The starting design is an antibody Fv whose CDR-H3 lies along a strand of its target, a DUF2835 domain-containing protein from Gammaproteobacteria. All structures and binding outcomes described here are computed, and none comes from an assay.

Target sequence: MRDYILDLFITPEELLRYYSGEVVTVVARSRSGVTVRFAARHLRKHVTSSGIRGTFRLTTDDQNRFIALDSL

Starting design: VH: EVQLVESGGGLVRPGRSLRLSCTVSGFTFSDYEMSWVRQAPGKGLEWISFIRSKAYGGTKEYAASVKGRFTISRDDSKNIAYLQMNSLKTEDTAVYYCTRGPAIEVDEPGNSAMDVWGQGTTVTVSS VL: DIQMTQSPSSLSASVGDRVTITCRTSQDISIFLAWYQQKPGKAPKLLIFDANILETGVPSRFSGSGSGTVFTLTISSLQPEDFAAYYCQQYKSSPYTFGQGTRLEIK

In silico complex, binder last:
Amino acid sequence: MRDYILDLFITPEELLRYYSGEVVTVVARSRSGVTVRFAARHLRKHVTSSGIRGTFRLTTDDQNRFIALDSL
Amino acid sequence: EVQLVESGGGLVRPGRSLRLSCTVSGFTFSDYEMSWVRQAPGKGLEWISFIRSKAYGGTKEYAASVKGRFTISRDDSKNIAYLQMNSLKTEDTAVYYCTRGPAIEVDEPGNSAMDVWGQGTTVTVSS
Amino acid sequence: DIQMTQSPSSLSASVGDRVTITCRTSQDISIFLAWYQQKPGKAPKLLIFDANILETGVPSRFSGSGSGTVFTLTISSLQPEDFAAYYCQQYKSSPYTFGQGTRLEIK
């Protein structure tokens, strides 16, 4: 199990690009300085009217498969 | 501090072999794809090979110019990447850099740029 | 293989100028393009990856844009330490080809 702590700030305009299919991946830098790329579909349950703002924990297994994206 | 240090370069005759080593520190080596890039004197950069992390099956790719002659490998327990260069030709003369990618790719095999470079080791293939 | 063509091949400019370097690709590479700076006798240094993401520690006067087949690197106010060779690289598919380079010189 691996965790990445991500501070995300994604505007509603940026989220519309996910819905249009223009952008299918999210690129974020973790607090430990590691850049991660993951599928934008994992943002869906975190969307608000103001977009996405906050601190998240991305969890993967040892083969870099997605397990969870949790709001902290 | 993230560091990559190449070694094993030198002067060799055509047809001979060399093995380059890239010793890494300051990061979890087993998580990262590693690549070799070369630069002939006065020329541009040429990507020559990568080896993916164990998470992606350790798959290897080669440029056509070296395929069948060069072999990339890694020893995650020692934090070393290798480039075995067989049947060397004069056109293999270059500075050889080892490199690391900037991102961890969730689910799919990484498409990585090269965020950390070693200082390079010089290989000269001459009669 | 995906061919990468940079323009111009060389460029002279003065400190304070805005400069733009273009990289054109023979195939759609989505966003998988990087820009590197290389000074004489040194290893290349990553400036920008994924077309427009600035690498940590790179001055904000550097920026990247583009997607698909046309990409640009811009230096908004050229500094003396910026004259160097610049390379684009695609990493959409193997082999991860580089552009031929652009040499940026000070007038």

Binder residues are marked HC (heavy chain) or LC (light chain) and numbered sequentially along each chain; target residues carry no prefix. HC I104 and HC V106 form backbone hydrogen bonds with the strand bearing T35 and R37, while their side chains rest on largely nonpolar surface. Salt bridges join HC E105 and LC D50 to R37, HC D31 to R2, and LC E55 to R29. Each candidate derives from the best design so far, the parent sequence, and is compared with it.

The first candidate, HC E105→N + HC V106→Y, is a far poorer predicted binder. It gives up a salt bridge to R37 and enlarges a valine fitted among R37, F38, T60 and F66. No reliable binding mode emerges, so crowding by the tyrosine is only an inference.

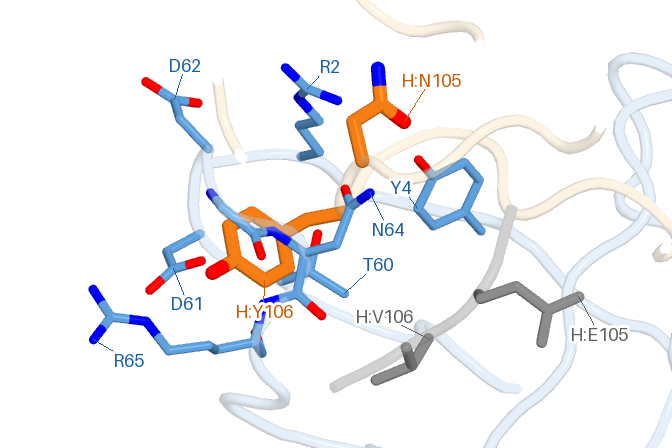
HC E105→N + HC V106→Y is overlaid on the parent pose near T60 and N64, with old side chains gray, new ones orange and target residues blue. Each close-up shows one of several predicted models, with close polar atoms joined by dashes; the text counts only contacts that most of the models share.

HC A55→Y + LC I53→L + LC T56→Q is expected to reduce affinity sharply. The original residues respectively touch Q63, lie against V27 and hydrogen-bond to R29. The candidate cannot be placed with confidence, and the three effects cannot be separated.

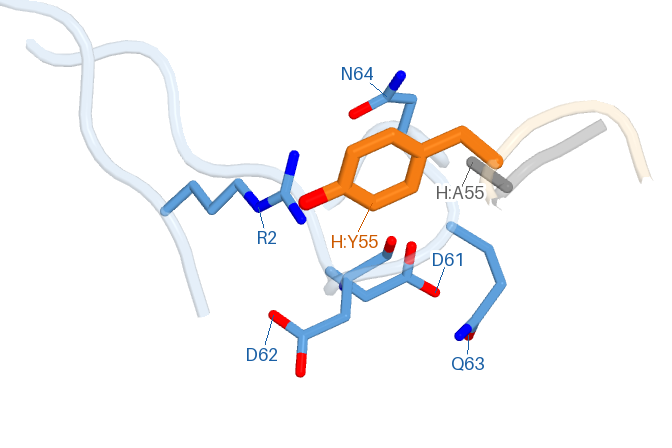
HC A55→Y is overlaid on the parent pose near D62, Q63 and N64.

With HC Y32→V + HC I104→K, the Fv is a much poorer predicted binder. HC Y32 only grazes V34, whereas HC I104 sits against it. The new arrangement is uncertain, but lysine plausibly suits neither this nonpolar contact nor the arginine-rich surroundings.

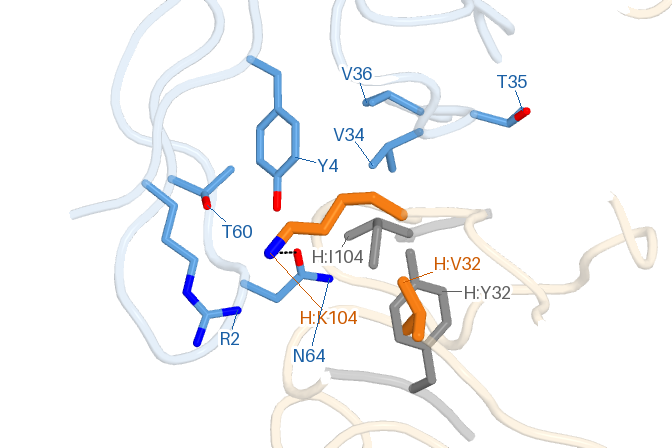
HC Y32→V + HC I104→K is shown with Y4, V34 and T35.

HC E105→N + LC F32→Y is expected to enhance affinity and becomes the parent sequence. Asparagine stays against R37, exchanging the salt bridge for a hydrogen bond, while either ring at LC 32 just brushes that arginine. A neutral polar partner thus appears sufficient, although neither substitution is tested alone. This also casts suspicion on HC V106→Y in the first candidate.

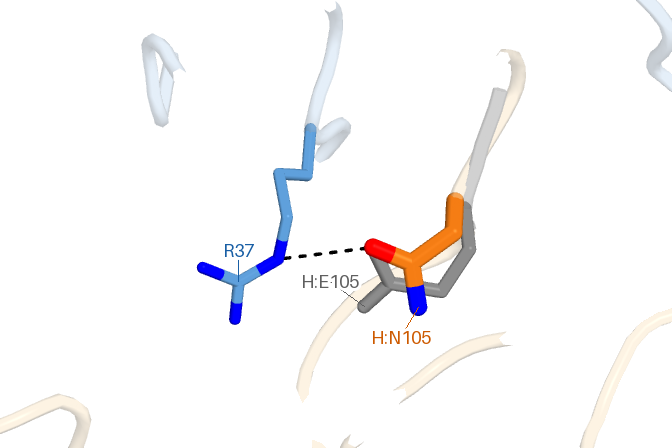
HC E105→N is shown beside R37.

Adding HC G110→Y + LC N52→K gives a far poorer predicted binder. Neither original residue has a steady contact with the target, and the candidate has no dependable placement, so the contacts leave this result unexplained.

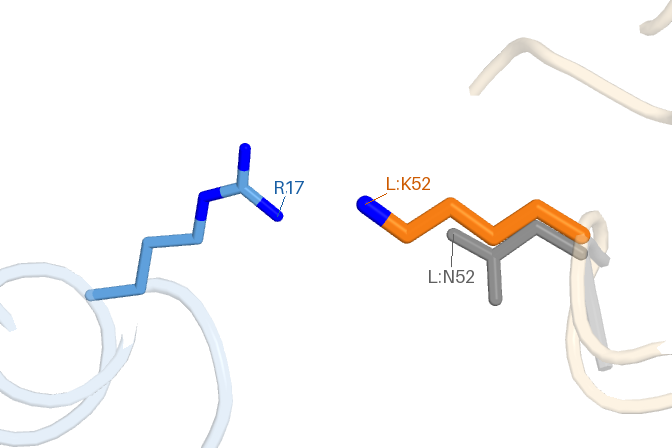
LC N52→K is overlaid on the parent pose near R17.

A large reduction in affinity is expected from LC Y32→F + LC F49→L + LC I53→V. In the parent sequence, LC F49 and LC I53 both lean on V27. Valine keeps that contact, but leucine merely skims T35. The restored phenylalanine meets R37, HC Y56 engages N64 and HC I104 reaches Y4, yet these gains do not compensate. Losing the aromatic ring over V27 is a possible cause.

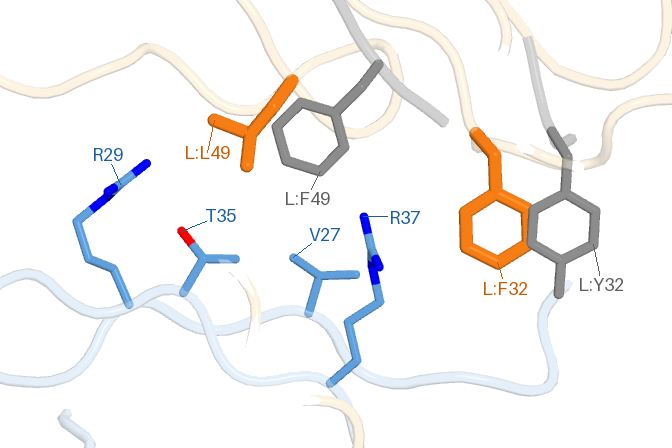
LC Y32→F + LC F49→L is shown with V27, T35 and R37.

The candidate HC D31→N + HC D107→I is a much poorer predicted binder. In the parent sequence, HC D31 pairs with R2 and hydrogen-bonds to N64, while HC D107 lies against F38 and A39, bonding to H42 and the A39 backbone. The new contacts are unresolved, but asparagine lacks the charge for a salt bridge and isoleucine cannot form side-chain hydrogen bonds.

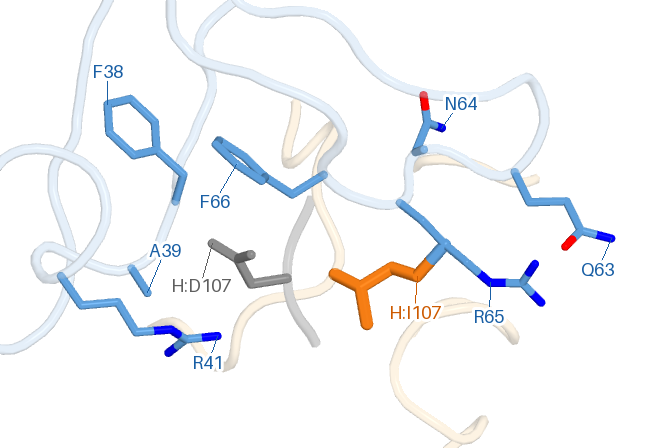
HC D107→I is shown among F38, A39, R65 and F66.

HC D31→S + HC V106→Y is expected to reduce affinity greatly. Serine removes the charge facing R2, and tyrosine replaces the valine nestled among F38, T60 and F66. No trustworthy pose results, which again fits limited room at HC 106 without isolating it.

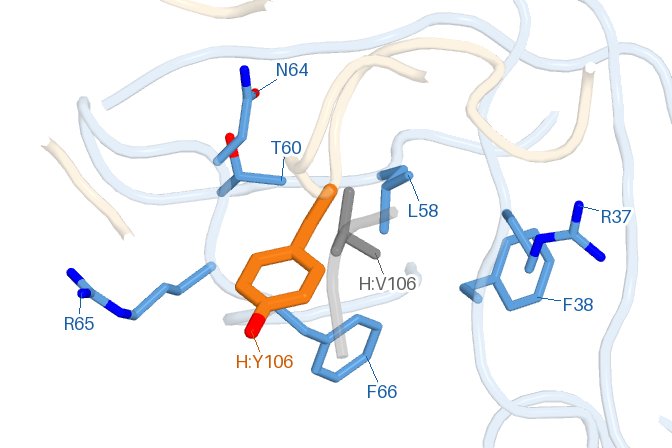
HC V106→Y is overlaid on the parent pose among F38, T60 and F66.

Combining HC V106→I + HC E108→K produces a far poorer predicted binder. Isoleucine retains the valine's nonpolar neighbors and its backbone bond to R37, but loses the one to F66. HC 108 has no steady contact in either form, and some contacts are gained elsewhere, so the interface does not explain the size of the loss. Charge reversal near a basic surface may contribute.

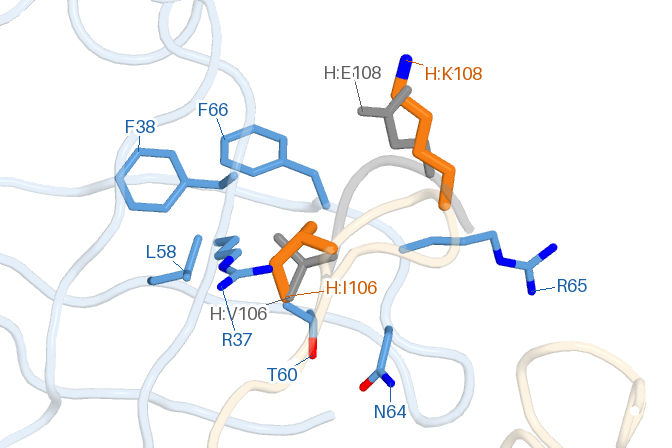
HC V106→I + HC E108→K is shown with R37, F38, R65 and F66.

Affinity is expected to fall steeply with HC I104→Y + HC D107→K. The isoleucine touches V34 and N64 while pairing with the target strand, and the aspartate bonds to A39 and H42. Added bulk and a reversed charge could unsettle both sites, though the resulting geometry is uncertain.

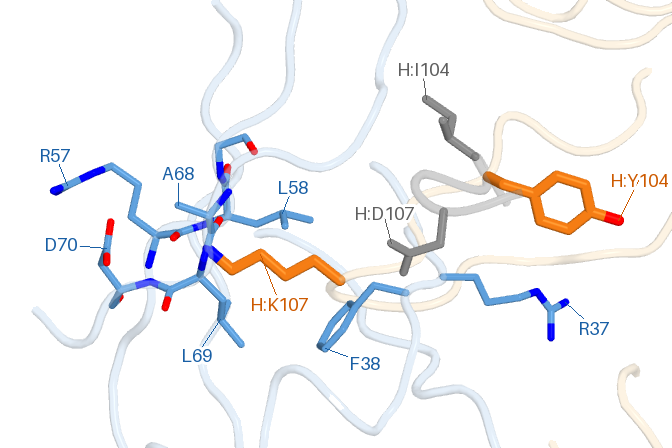
HC I104→Y + HC D107→K is overlaid on the parent pose with R37, F38 and L58.

HC N105→S + HC V106→F + HC E108→T makes a much poorer predicted binder. It shortens the side chain bonded to R37, puts a ring in the valine's niche and removes an acid with no steady partner. As with the other aromatic substitutions at HC 106, no convincing complex is obtained.

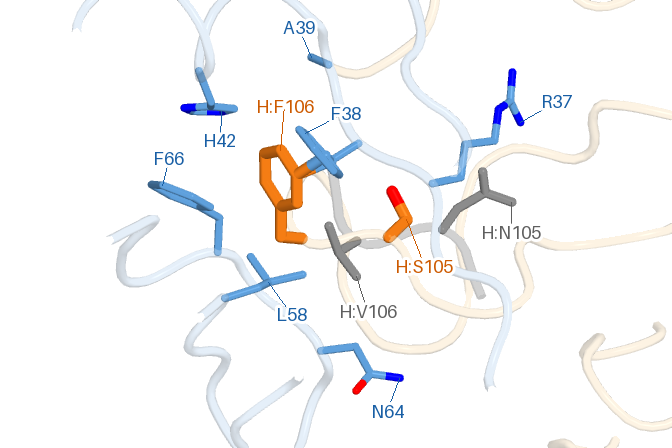
HC N105→S + HC V106→F is shown with R37, F38 and F66.

HC P102→N + HC G110→Y + LC N52→K is expected to enhance affinity greatly, and all three substitutions enter the parent sequence. Where glycine had no steady contact, HC Y110 lies across T25 and R37. The gain comes although HC N105 loses its hydrogen bond to R37 and LC K52 approaches the like-charged R17.

The same tyrosine and lysine were strongly unfavorable without HC P102→N, so that substitution makes the difference in this background. Both proline and asparagine only graze T35, suggesting an indirect effect: removing proline's backbone constraint may let the loop seat the tyrosine.

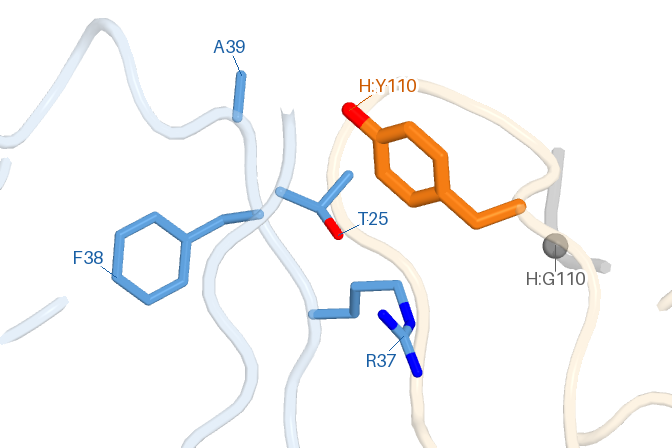
HC G110→Y is shown with T25, R37, F38 and A39.

The candidate HC D107→F + LC Y32→S + LC I53→E is a far poorer predicted binder. HC D107 now rests against R65 and F66 and bonds to the F66 backbone; phenylalanine loses these contacts, keeping only the main-chain bond to N64. The faint contacts of LC Y32 with V24, T25 and R37, and of LC I53 with V27, also disappear, so the cost may be shared.

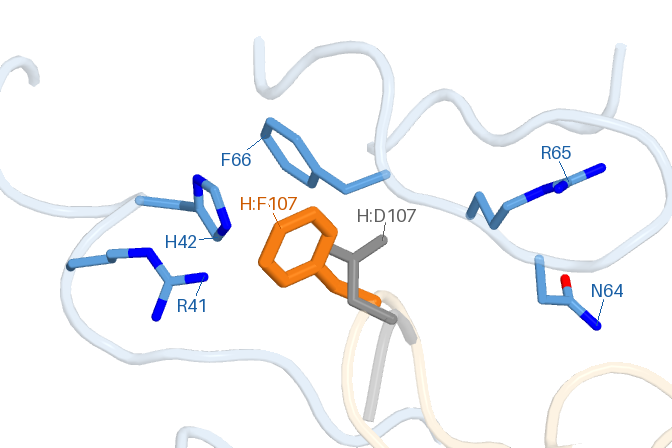
HC D107→F is shown near N64, R65 and F66.

For HC I104→V + HC N105→R + LC I31→Y, a large reduction in affinity is expected. Valine preserves the strand pairing and V34 contact, arginine brushes R37 and N64 as asparagine did, and tyrosine stays on V23. Elsewhere, HC V106 loses its packing against R37 and LC S30 its bond to E22, while contacts to Q63 and R41 appear. These mixed changes give no clear explanation, though repulsion between the new arginine and R37 is plausible.

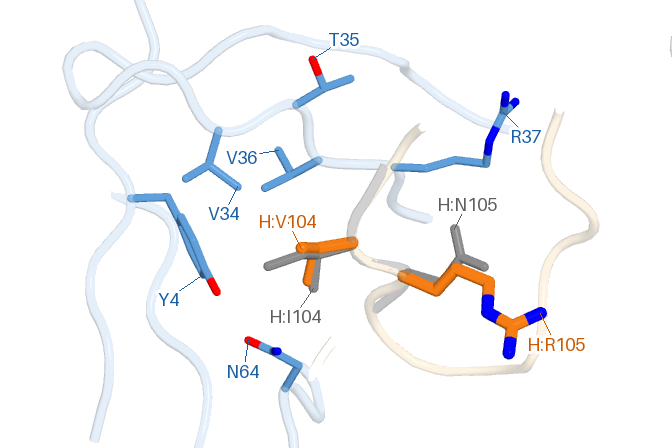
HC I104→V + HC N105→R is shown with V34, T35, R37 and N64.

HC A103→F + HC Y110→D + LC K52→N is a poorer predicted binder. Phenylalanine extends the alanine's T35 contact to V27 and R37, aspartate forms a salt bridge with R37, and asparagine removes the like charge near R17. These changes look favorable, but HC 110 no longer covers T25, hinting that the tyrosine's broad surface is worth more than another charge pair.

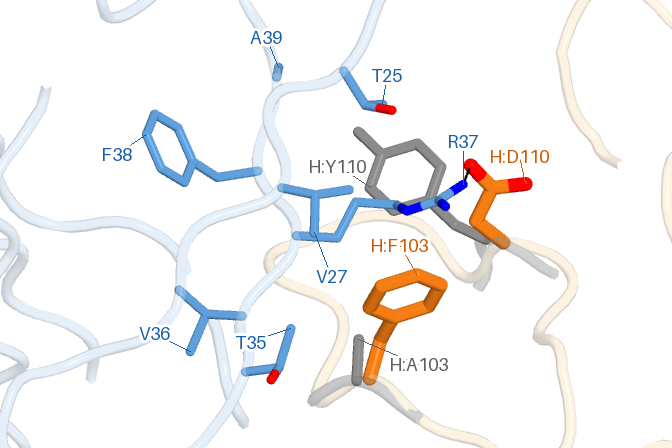
HC A103→F + HC Y110→D is shown with T25, V27, T35 and R37.

The best design overall carries HC P102→N + HC E105→N + HC G110→Y + LC F32→Y + LC N52→K. It is a far better predicted binder than the starting design, with a confidently modelled interface.

Final design: VH: EVQLVESGGGLVRPGRSLRLSCTVSGFTFSDYEMSWVRQAPGKGLEWISFIRSKAYGGTKEYAASVKGRFTISRDDSKNIAYLQMNSLKTEDTAVYYCTRGNAINVDEPYNSAMDVWGQGTTVTVSS VL: DIQMTQSPSSLSASVGDRVTITCRTSQDISIYLAWYQQKPGKAPKLLIFDAKILETGVPSRFSGSGSGTVFTLTISSLQPEDFAAYYCQQYKSSPYTFGQGTRLEIK

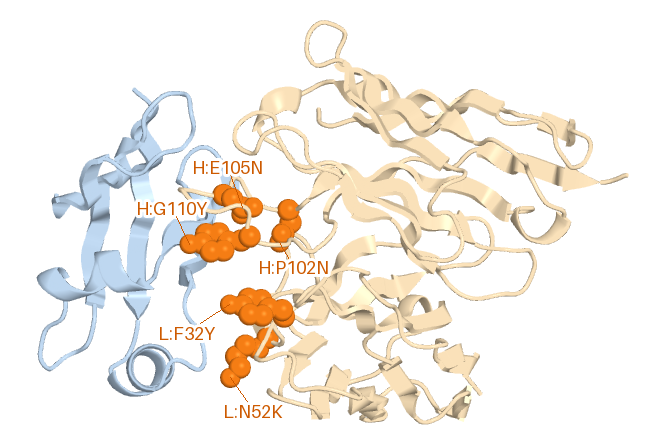
The final complex is shown with the target pale blue, the binder pale orange and the substituted side chains as orange spheres.

Against this target, the predictions favor a CDR-H3 that pairs its backbone with T35 and R37, with isoleucine at HC 104 against V34 and a compact valine at HC 106 among F38, T60 and F66. They favor tyrosine at HC 110 over T25 and R37 when asparagine replaces proline at HC 102, and they accommodate a neutral amide at HC 105. The preferred interface retains aspartates at HC 31 for R2, LC 50 for R37 and HC 107 for the F66 backbone, along with an aromatic ring at LC 49 over V27.

Since the substitutions come in groups, what to avoid is inferred: aromatic bulk at HC 106, loss of the aspartates at HC 31 and HC 107, and positive charge at HC 104, 105, 107 or 108, where the loop faces an arginine-rich surface.